A cysteine sits on a helix of our target, an anti-sigma factor antagonist from Streptomyces, in a patch of leucines, alanines and arginines. The binder facing it is a nanobody. Every structure and outcome here is a model prediction, and experiments might tell a different story.

Target sequence: MTPPANPHARTRSSGRFTVVEVTGEIDLATADLLAEHLDAASRRETPDVLVDLRRVEFFDCSGLRALCRAEERARRGGGRLRLVVEGRAVRRLLVAARLTDRFPPLAEIPGEEPEFEE

Starting nanobody: QVQLQESGGGLVQPGGSLRLSCAASGRTDGTAAAGWFRQAPGKGREFVASIILVSDHTDYTDSVKGRFTISRDNAKNTMYLQMNNLKPEDTATYYCARSSSVDGTKKPENYDHWGQGTQVTVSS

Modelled complex:
Amino acid sequence: MTPPANPHARTRSSGRFTVVEVTGEIDLATADLLAEHLDAASRRETPDVLVDLRRVEFFDCSGLRALCRAEERARRGGGRLRLVVEGRAVRRLLVAARLTDRFPPLAEIPGEEPEFEE
Amino acid sequence: QVQLQESGGGLVQPGGSLRLSCAASGRTDGTAAAGWFRQAPGKGREFVASIILVSDHTDYTDSVKGRFTISRDNAKNTMYLQMNNLKPEDTATYYCARSSSVDGTKKPENYDHWGQGTQVTVSS
């Protein structure tokens, strides 16, 4: 079951992947809106979730907590949750929080054409 | 609006052990890192140990590595410091602290909330 889009999160399919697109500012006040979509995506049987953070304007440890909870749920369901990241801000947060081994970032959604195709 | 209460301090002989507890109440969902600091009379607060909550990554000051262990129980909103093989140099008031940031977890100025402190005295 896919929750309706909200100001910070929208879920779509991309082949076998469940993609959660994240926008705006994710902080203590808004992280529950992201968590709603992450919880739904990670509850699926054998989930294969991609959280697309390339358009997010701000992301802090409240967002990381939601990601960690959803990733654990996906793994327990026999699946996985990975991040799609652009720019330095989310990468620096992952390094500072010591989460780069758990969330090695992807530059793009697998199987979709890169933005730089001729 | 986070309140922190330390407990478990006391008087112990060298080589002994104590376990400090830091119970948190109020709004705790903004915490990104937690730590223990200590202060001997006439000195500033010294970093002892920290934990980053999302990753469980821990850090310790060199003089306590292998003797002290920071841990937590999320169901009880409680952080612990297990202190083994205590030495007279460990004598201090111990403070627990919480931060909304994962940066600079060894710096007391980066912590937003502090407990009142609990005394640990190690005497021969």

Numbering runs sequentially along each chain, without an antibody scheme. All swaps are in the nanobody, and the starting design is our first running best.

Would the p.Ala32Trp mutant be preferred over the running best for engaging the target?

Result: Yes, it is predicted to bind better, and it becomes the running best. In CDR1, Ala32 touches only the target's Cys61, while tryptophan also covers Ser62 and Arg65. The broad ring seems to outweigh two losses: binder Asp29's backbone hydrogen bond to target Arg65, and binder Ser55's contact with target Arg98.

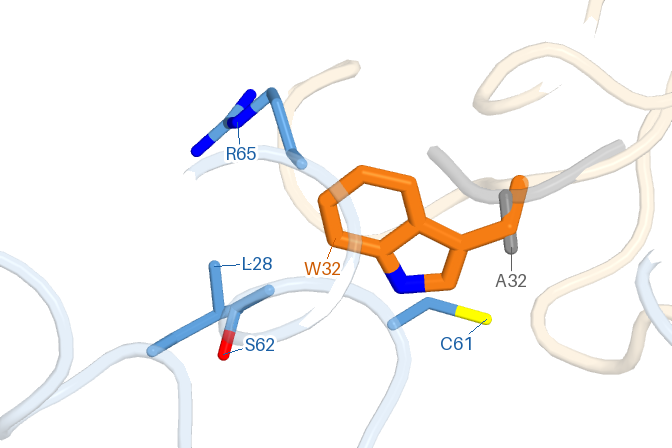
p.Ala32Trp, with the old side chain gray, the new one orange, and target Leu28, Cys61, Ser62 and Arg65 blue. These views use one predicted model apiece and draw its polar contacts as dashes; some don't hold up in repeat predictions, and the text doesn't count them.

True or false: would p.Asp59Leu outperform the running best?

Result: False, it is predicted to underperform badly. Asp59 in CDR2 forms a salt bridge with the target's Arg98, which leucine only grazes. Losing the charge pair is the likely cost.

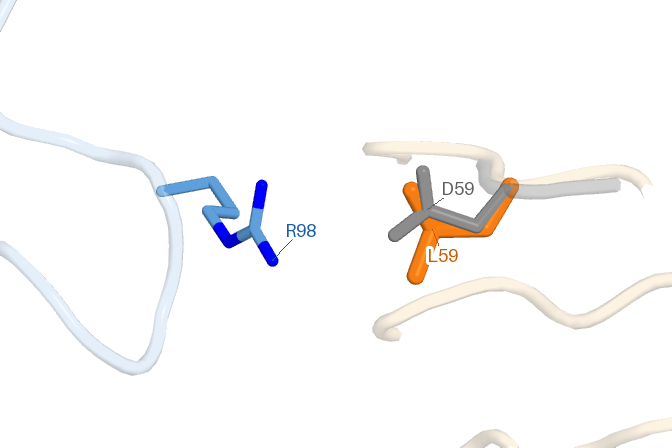
p.Asp59Leu beside target Arg98.

What do p.Val54Met and p.Ser55Arg together do to the interaction?

Result: They loosen it greatly in the model, leaving no reliable pose. In CDR2, Val54 had rested against target Arg65, while Ser55 hydrogen-bonded to target Ala97's backbone and touched Leu99. Either longer side chain might crowd this spot.

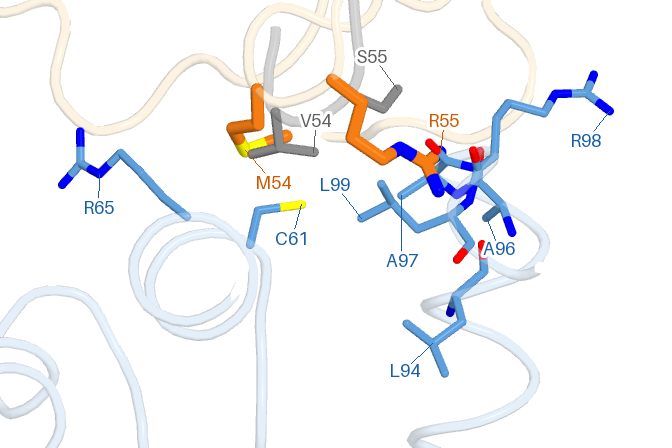
p.Val54Met and p.Ser55Arg on the earlier pose, near target Arg65, Ala97 and Leu99.

Imagine changing only p.Asp29Arg and p.Gly30Lys. How would affinity compare?

Result: Predicted affinity is far lower, and the mutant cannot be placed with confidence. Both original CDR1 residues merely brush target Leu28, so lost contacts explain little. Added positive charge may be unwelcome near the target's arginines.

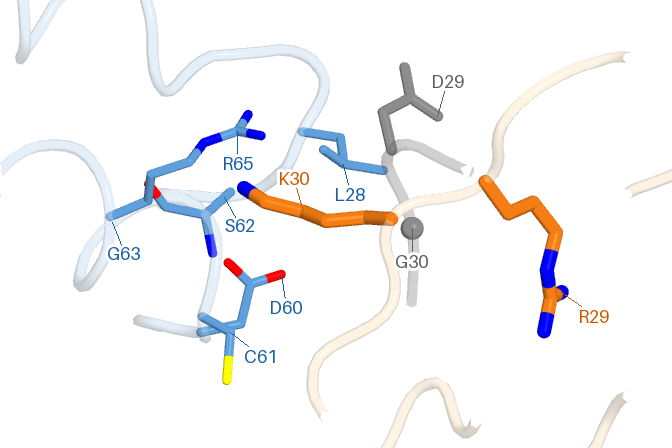
p.Asp29Arg and p.Gly30Lys on the earlier pose, near target Leu28, Asp60 and Arg65.

Would a mutant with p.Gly30Asp and p.Asp103Phe be preferred?

Result: Yes, it is expected to bind better, and both swaps carry forward. Asp30, like glycine, only skims target Leu28. In CDR3, Asp103 had no stable partner, whereas phenylalanine lies against the target's Arg92, Leu93 and Ala96. That largely nonpolar packing is a plausible explanation, though neither swap is tested alone.

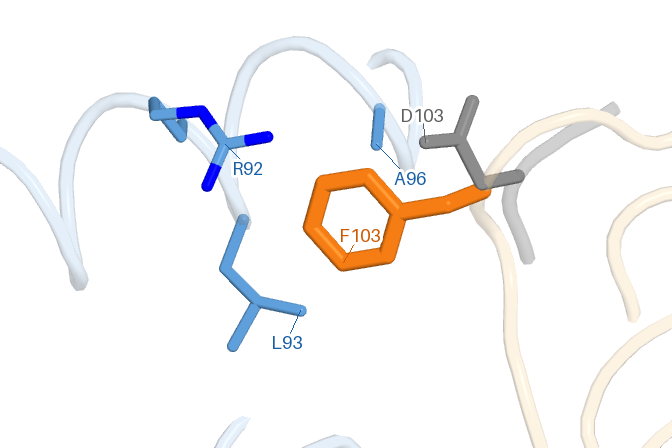
p.Asp103Phe with target Arg92, Leu93 and Ala96.

True or false: would p.Ser55Gln with p.Phe103Ile beat the running best?

Result: False, predicted binding is much weaker, with no dependable pose. Glutamine may be too long to copy serine's bond to target Ala97's backbone, and isoleucine lacks the ring that covered target Arg92, Leu93 and Ala96. Either could be responsible.

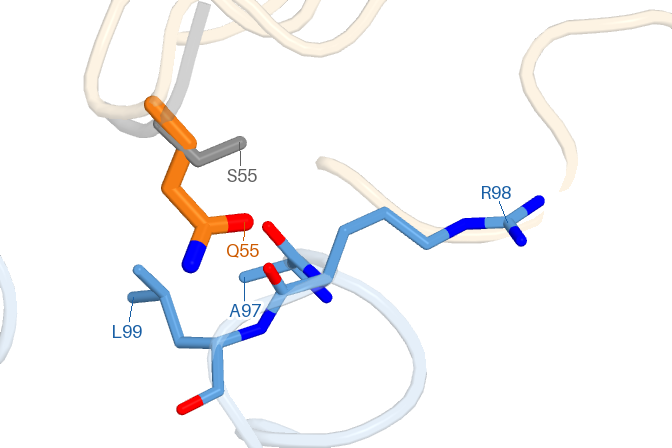
p.Ser55Gln on the earlier pose, with target Ala97, Arg98 and Leu99.

How do p.His57Leu and p.Phe103Thr affect the interaction?

Result: They are predicted to loosen it sharply. Leucine keeps histidine's CDR2 contact with target Arg98, but threonine gives up target Arg92 and Leu93 and scarcely reaches Ala96. Binder Val54 also leaves target Arg65. The missing ring at 103 is a suspect, though the swaps are not separated.

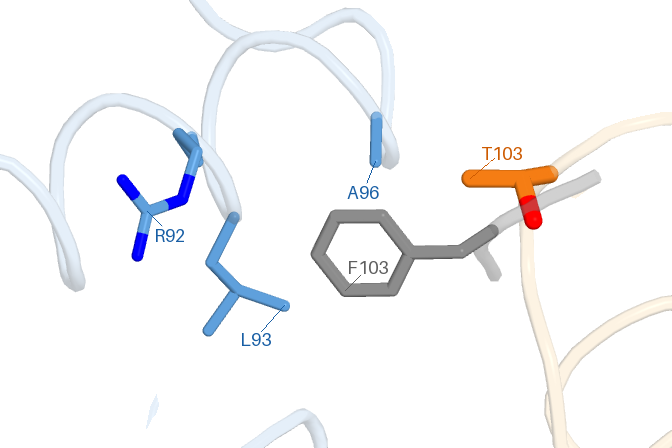
p.Phe103Thr with target Arg92, Leu93 and Ala96.

Suppose the only differences are p.Val54Leu and p.Ser55Asp. Where does affinity land?

Result: Far lower, the model predicts, and no convincing pose emerges. Valine's contact with target Arg65 and serine's bond to target Ala97 are both at stake. Aspartate normally cannot donate a hydrogen bond as serine does, which may matter beside the target's backbone.

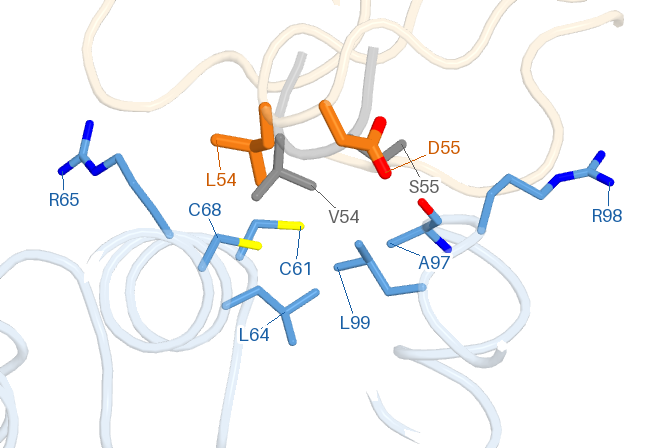
p.Val54Leu and p.Ser55Asp on the earlier pose, near target Arg65, Ala97 and Leu99.

Would p.Val102Glu with p.Phe103Leu engage the target better?

Result: No, the running best is predicted to bind far better. Val102 in CDR3 nestles against target Cys61, Ala96 and Ala97. Glutamate touches Leu93 instead, and Leu103 keeps none of phenylalanine's contacts. Binder Trp32 trades target Ser62 and Arg65 for Leu93, Ala96 and Ala97. A charge may fit poorly in valine's nonpolar niche, upsetting the arrangement.

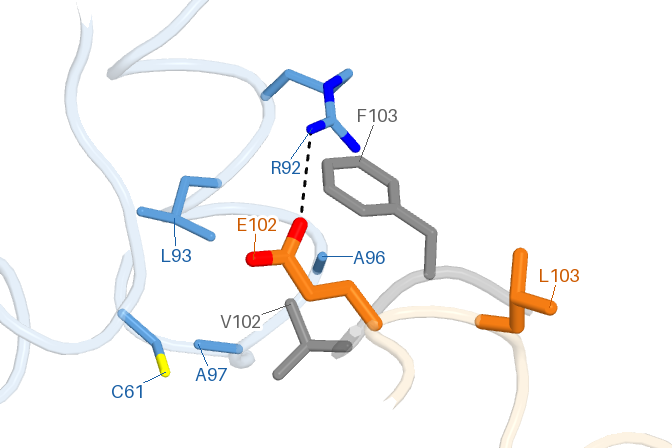
p.Val102Glu and p.Phe103Leu with target Cys61, Arg92, Leu93, Ala96 and Ala97.

True or false: would p.Asp30Glu outperform the running best?

Result: False, the two roughly tie in the model, so Asp30 stays. The longer glutamate settles against target Leu28, which aspartate only brushes, but this apparently adds little.

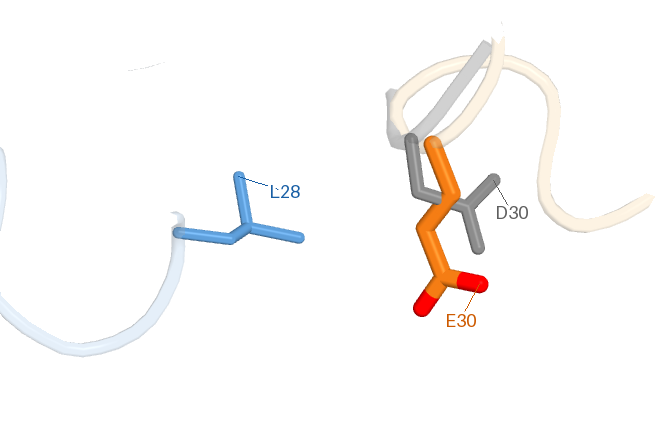
p.Asp30Glu beside target Leu28.

What does p.Trp32Thr do to the interaction?

Result: It greatly weakens predicted binding. Threonine keeps target Cys61 but loses Ser62 and Arg65. Binder Asp29 regains its backbone bond to target Arg65, seemingly a poor substitute for the ring.

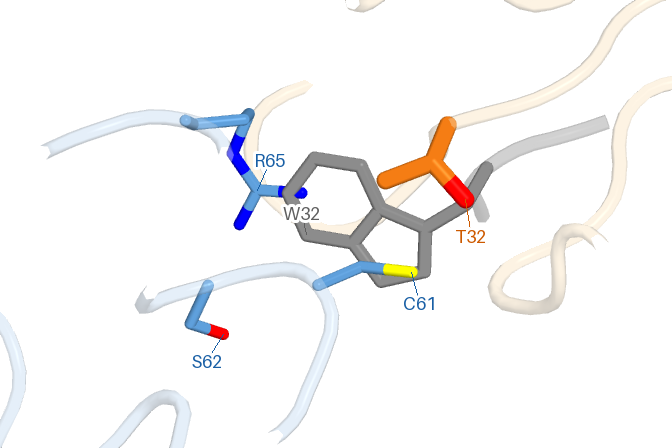
p.Trp32Thr with target Cys61, Ser62 and Arg65.

Picture a mutant differing only by p.Val54Ile. How would its affinity compare?

Result: Predicted affinity is about the same, so Val54 stays. Isoleucine exchanges valine's contact with target Arg65 for Cys61, Leu64, Ala97 and Leu99. The contacts do not explain the tie, since touching more residues brings no gain here.

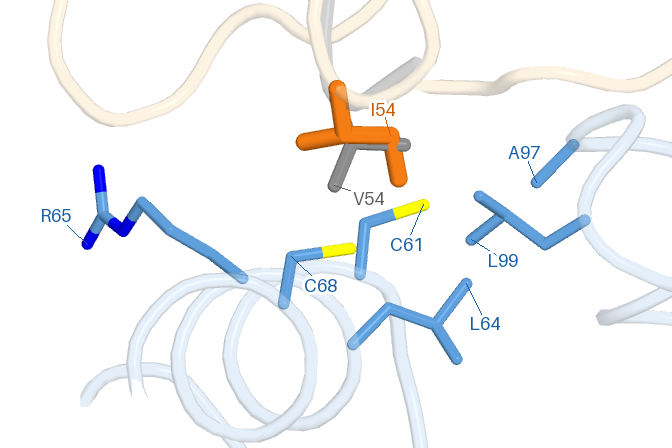
p.Val54Ile with target Cys61, Leu64, Arg65, Ala97 and Leu99.

Would p.Val102Leu be preferred over the running best?

Result: No, it is predicted to bind worse. Leucine touches the same target Cys61, Ala96 and Ala97 as valine, but neighboring binder Phe103 loses target Leu93. The extra bulk may nudge the ring aside.

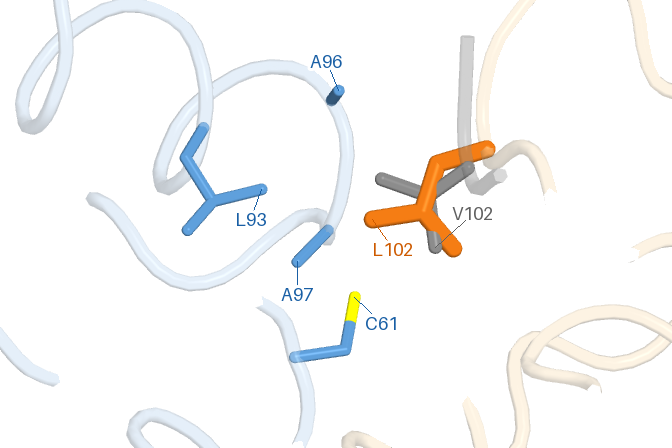
p.Val102Leu with target Cys61, Leu93, Ala96 and Ala97.

True or false: would p.Trp32Leu outdo the running best?

Result: False, it is expected to fall far short. Leucine holds target Cys61 and Arg65 but drops Ser62, and CDR2 shifts. Binder Val54 leaves target Arg65, touches Cys68 and makes a backbone hydrogen bond to Arg102. Binder Ser55 gains target Arg98, while binder Asp59 loses its salt bridge there. Being hydrophobic seems insufficient at position 32.

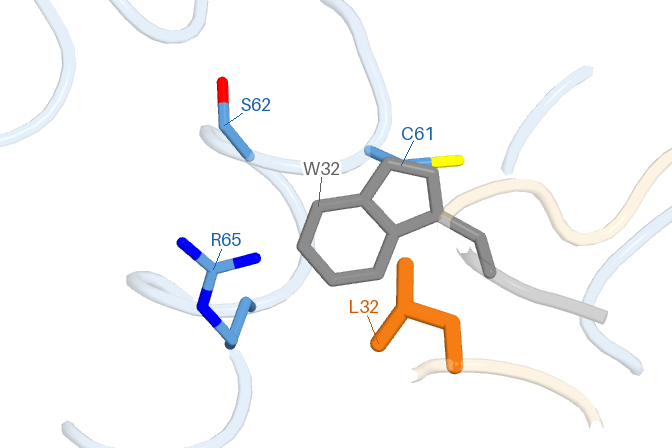
p.Trp32Leu with target Cys61, Ser62 and Arg65.

What do p.Ala33Val and p.Val54Leu do to the interaction?

Result: They tighten it in the model, and this mutant becomes the running best. Position 33 in CDR1 has no lasting target contact before or after. Leu54 keeps target Arg65 and adds Cys61 and Leu64. Binder Asp29 recovers its backbone bond to target Arg65, and binder Ser55 its contact with target Arg98. Fuller packing may help, but so might an indirect effect of Val33. Leucine is tolerated here, casting suspicion on Asp55 in the earlier pairing.

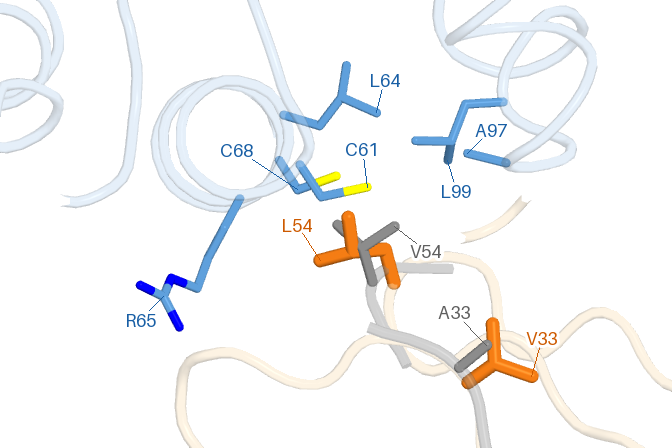
p.Val54Leu and p.Ala33Val with target Cys61, Leu64 and Arg65.

Imagine adding just p.Val102Lys and p.Phe103Ala. How would affinity compare?

Result: Predicted affinity is much lower, with no trustworthy pose. Lysine brings a charge where valine met target Cys61, Ala96 and Ala97, and alanine removes the ring from target Arg92, Leu93 and Ala96. Both could plausibly hurt.

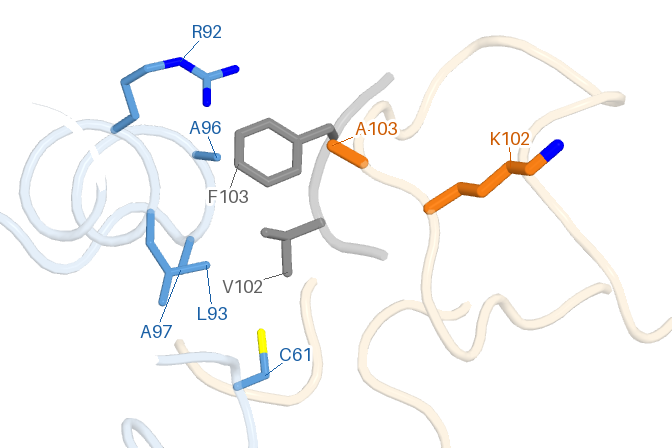
p.Val102Lys and p.Phe103Ala on the earlier pose, with target Cys61, Arg92, Leu93, Ala96 and Ala97.

Would p.Trp32Ala with p.Phe103Ser be preferred?

Result: No, the running best is predicted to bind far better. Ala32 retains only target Cys61, and Ser103 finds no steady partner. Binder Thr31 gains a backbone bond to target Arg65, and binder Leu54 moves from target Cys61 to Cys68, but these apparently cannot replace both rings.

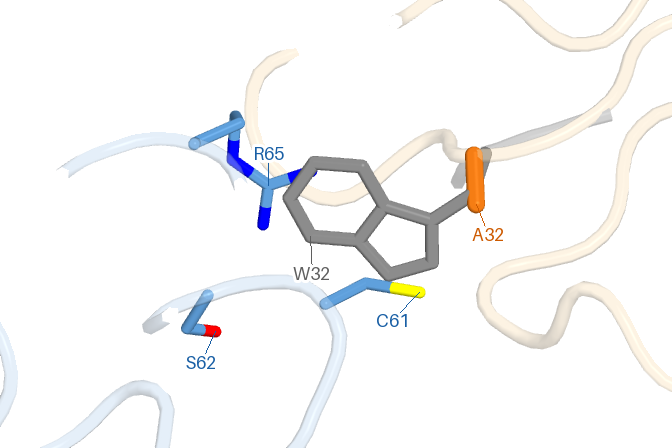
p.Trp32Ala with target Cys61, Ser62 and Arg65.

The overall best carries p.Gly30Asp, p.Ala32Trp, p.Ala33Val, p.Val54Leu and p.Asp103Phe. It is predicted to bind far better than the start, with a confidently modelled interface.

Final nanobody: QVQLQESGGGLVQPGGSLRLSCAASGRTDDTWVAGWFRQAPGKGREFVASIILLSDHTDYTDSVKGRFTISRDNAKNTMYLQMNNLKPEDTATYYCARSSSVFGTKKPENYDHWGQGTQVTVSS

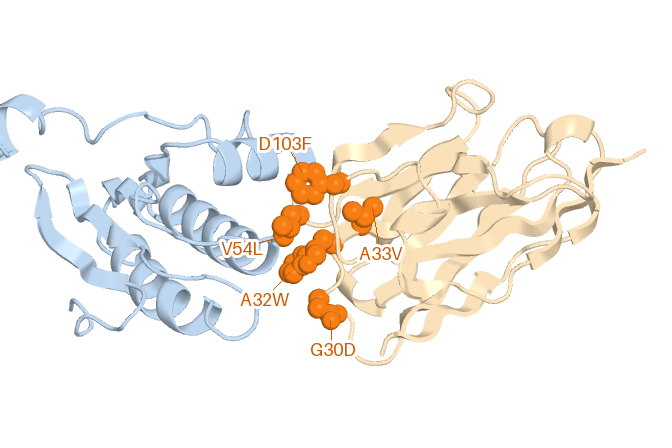
The final complex, with the target pale blue, the binder pale orange and the changed side chains as orange spheres.

So what does this target want? The predictions favor two aromatic rings on the binder: Trp32 across target Cys61, Ser62 and Arg65, and Phe103 against target Arg92, Leu93 and Ala96. The evidence for tryptophan is firmer, since position 103 never changes alone. They also favor a compact valine at binder position 102 and a branched nonpolar side chain at 54, with leucine doing best in the company of Val33.

Around that core, the predictions favor keeping binder Ser55 for target Ala97's backbone, and binder Ile52 and His57 beside target Arg98. Binder Asp59 also looks worth keeping, although its salt bridge is not among the final design's steady contacts, and position 30 accepts either acidic residue. They argue against shrinking either ring and against extra bulk at 102. On the evidence of paired swaps, they also disfavor charge at 102, larger residues at 55, and positive charge at 29 and 30.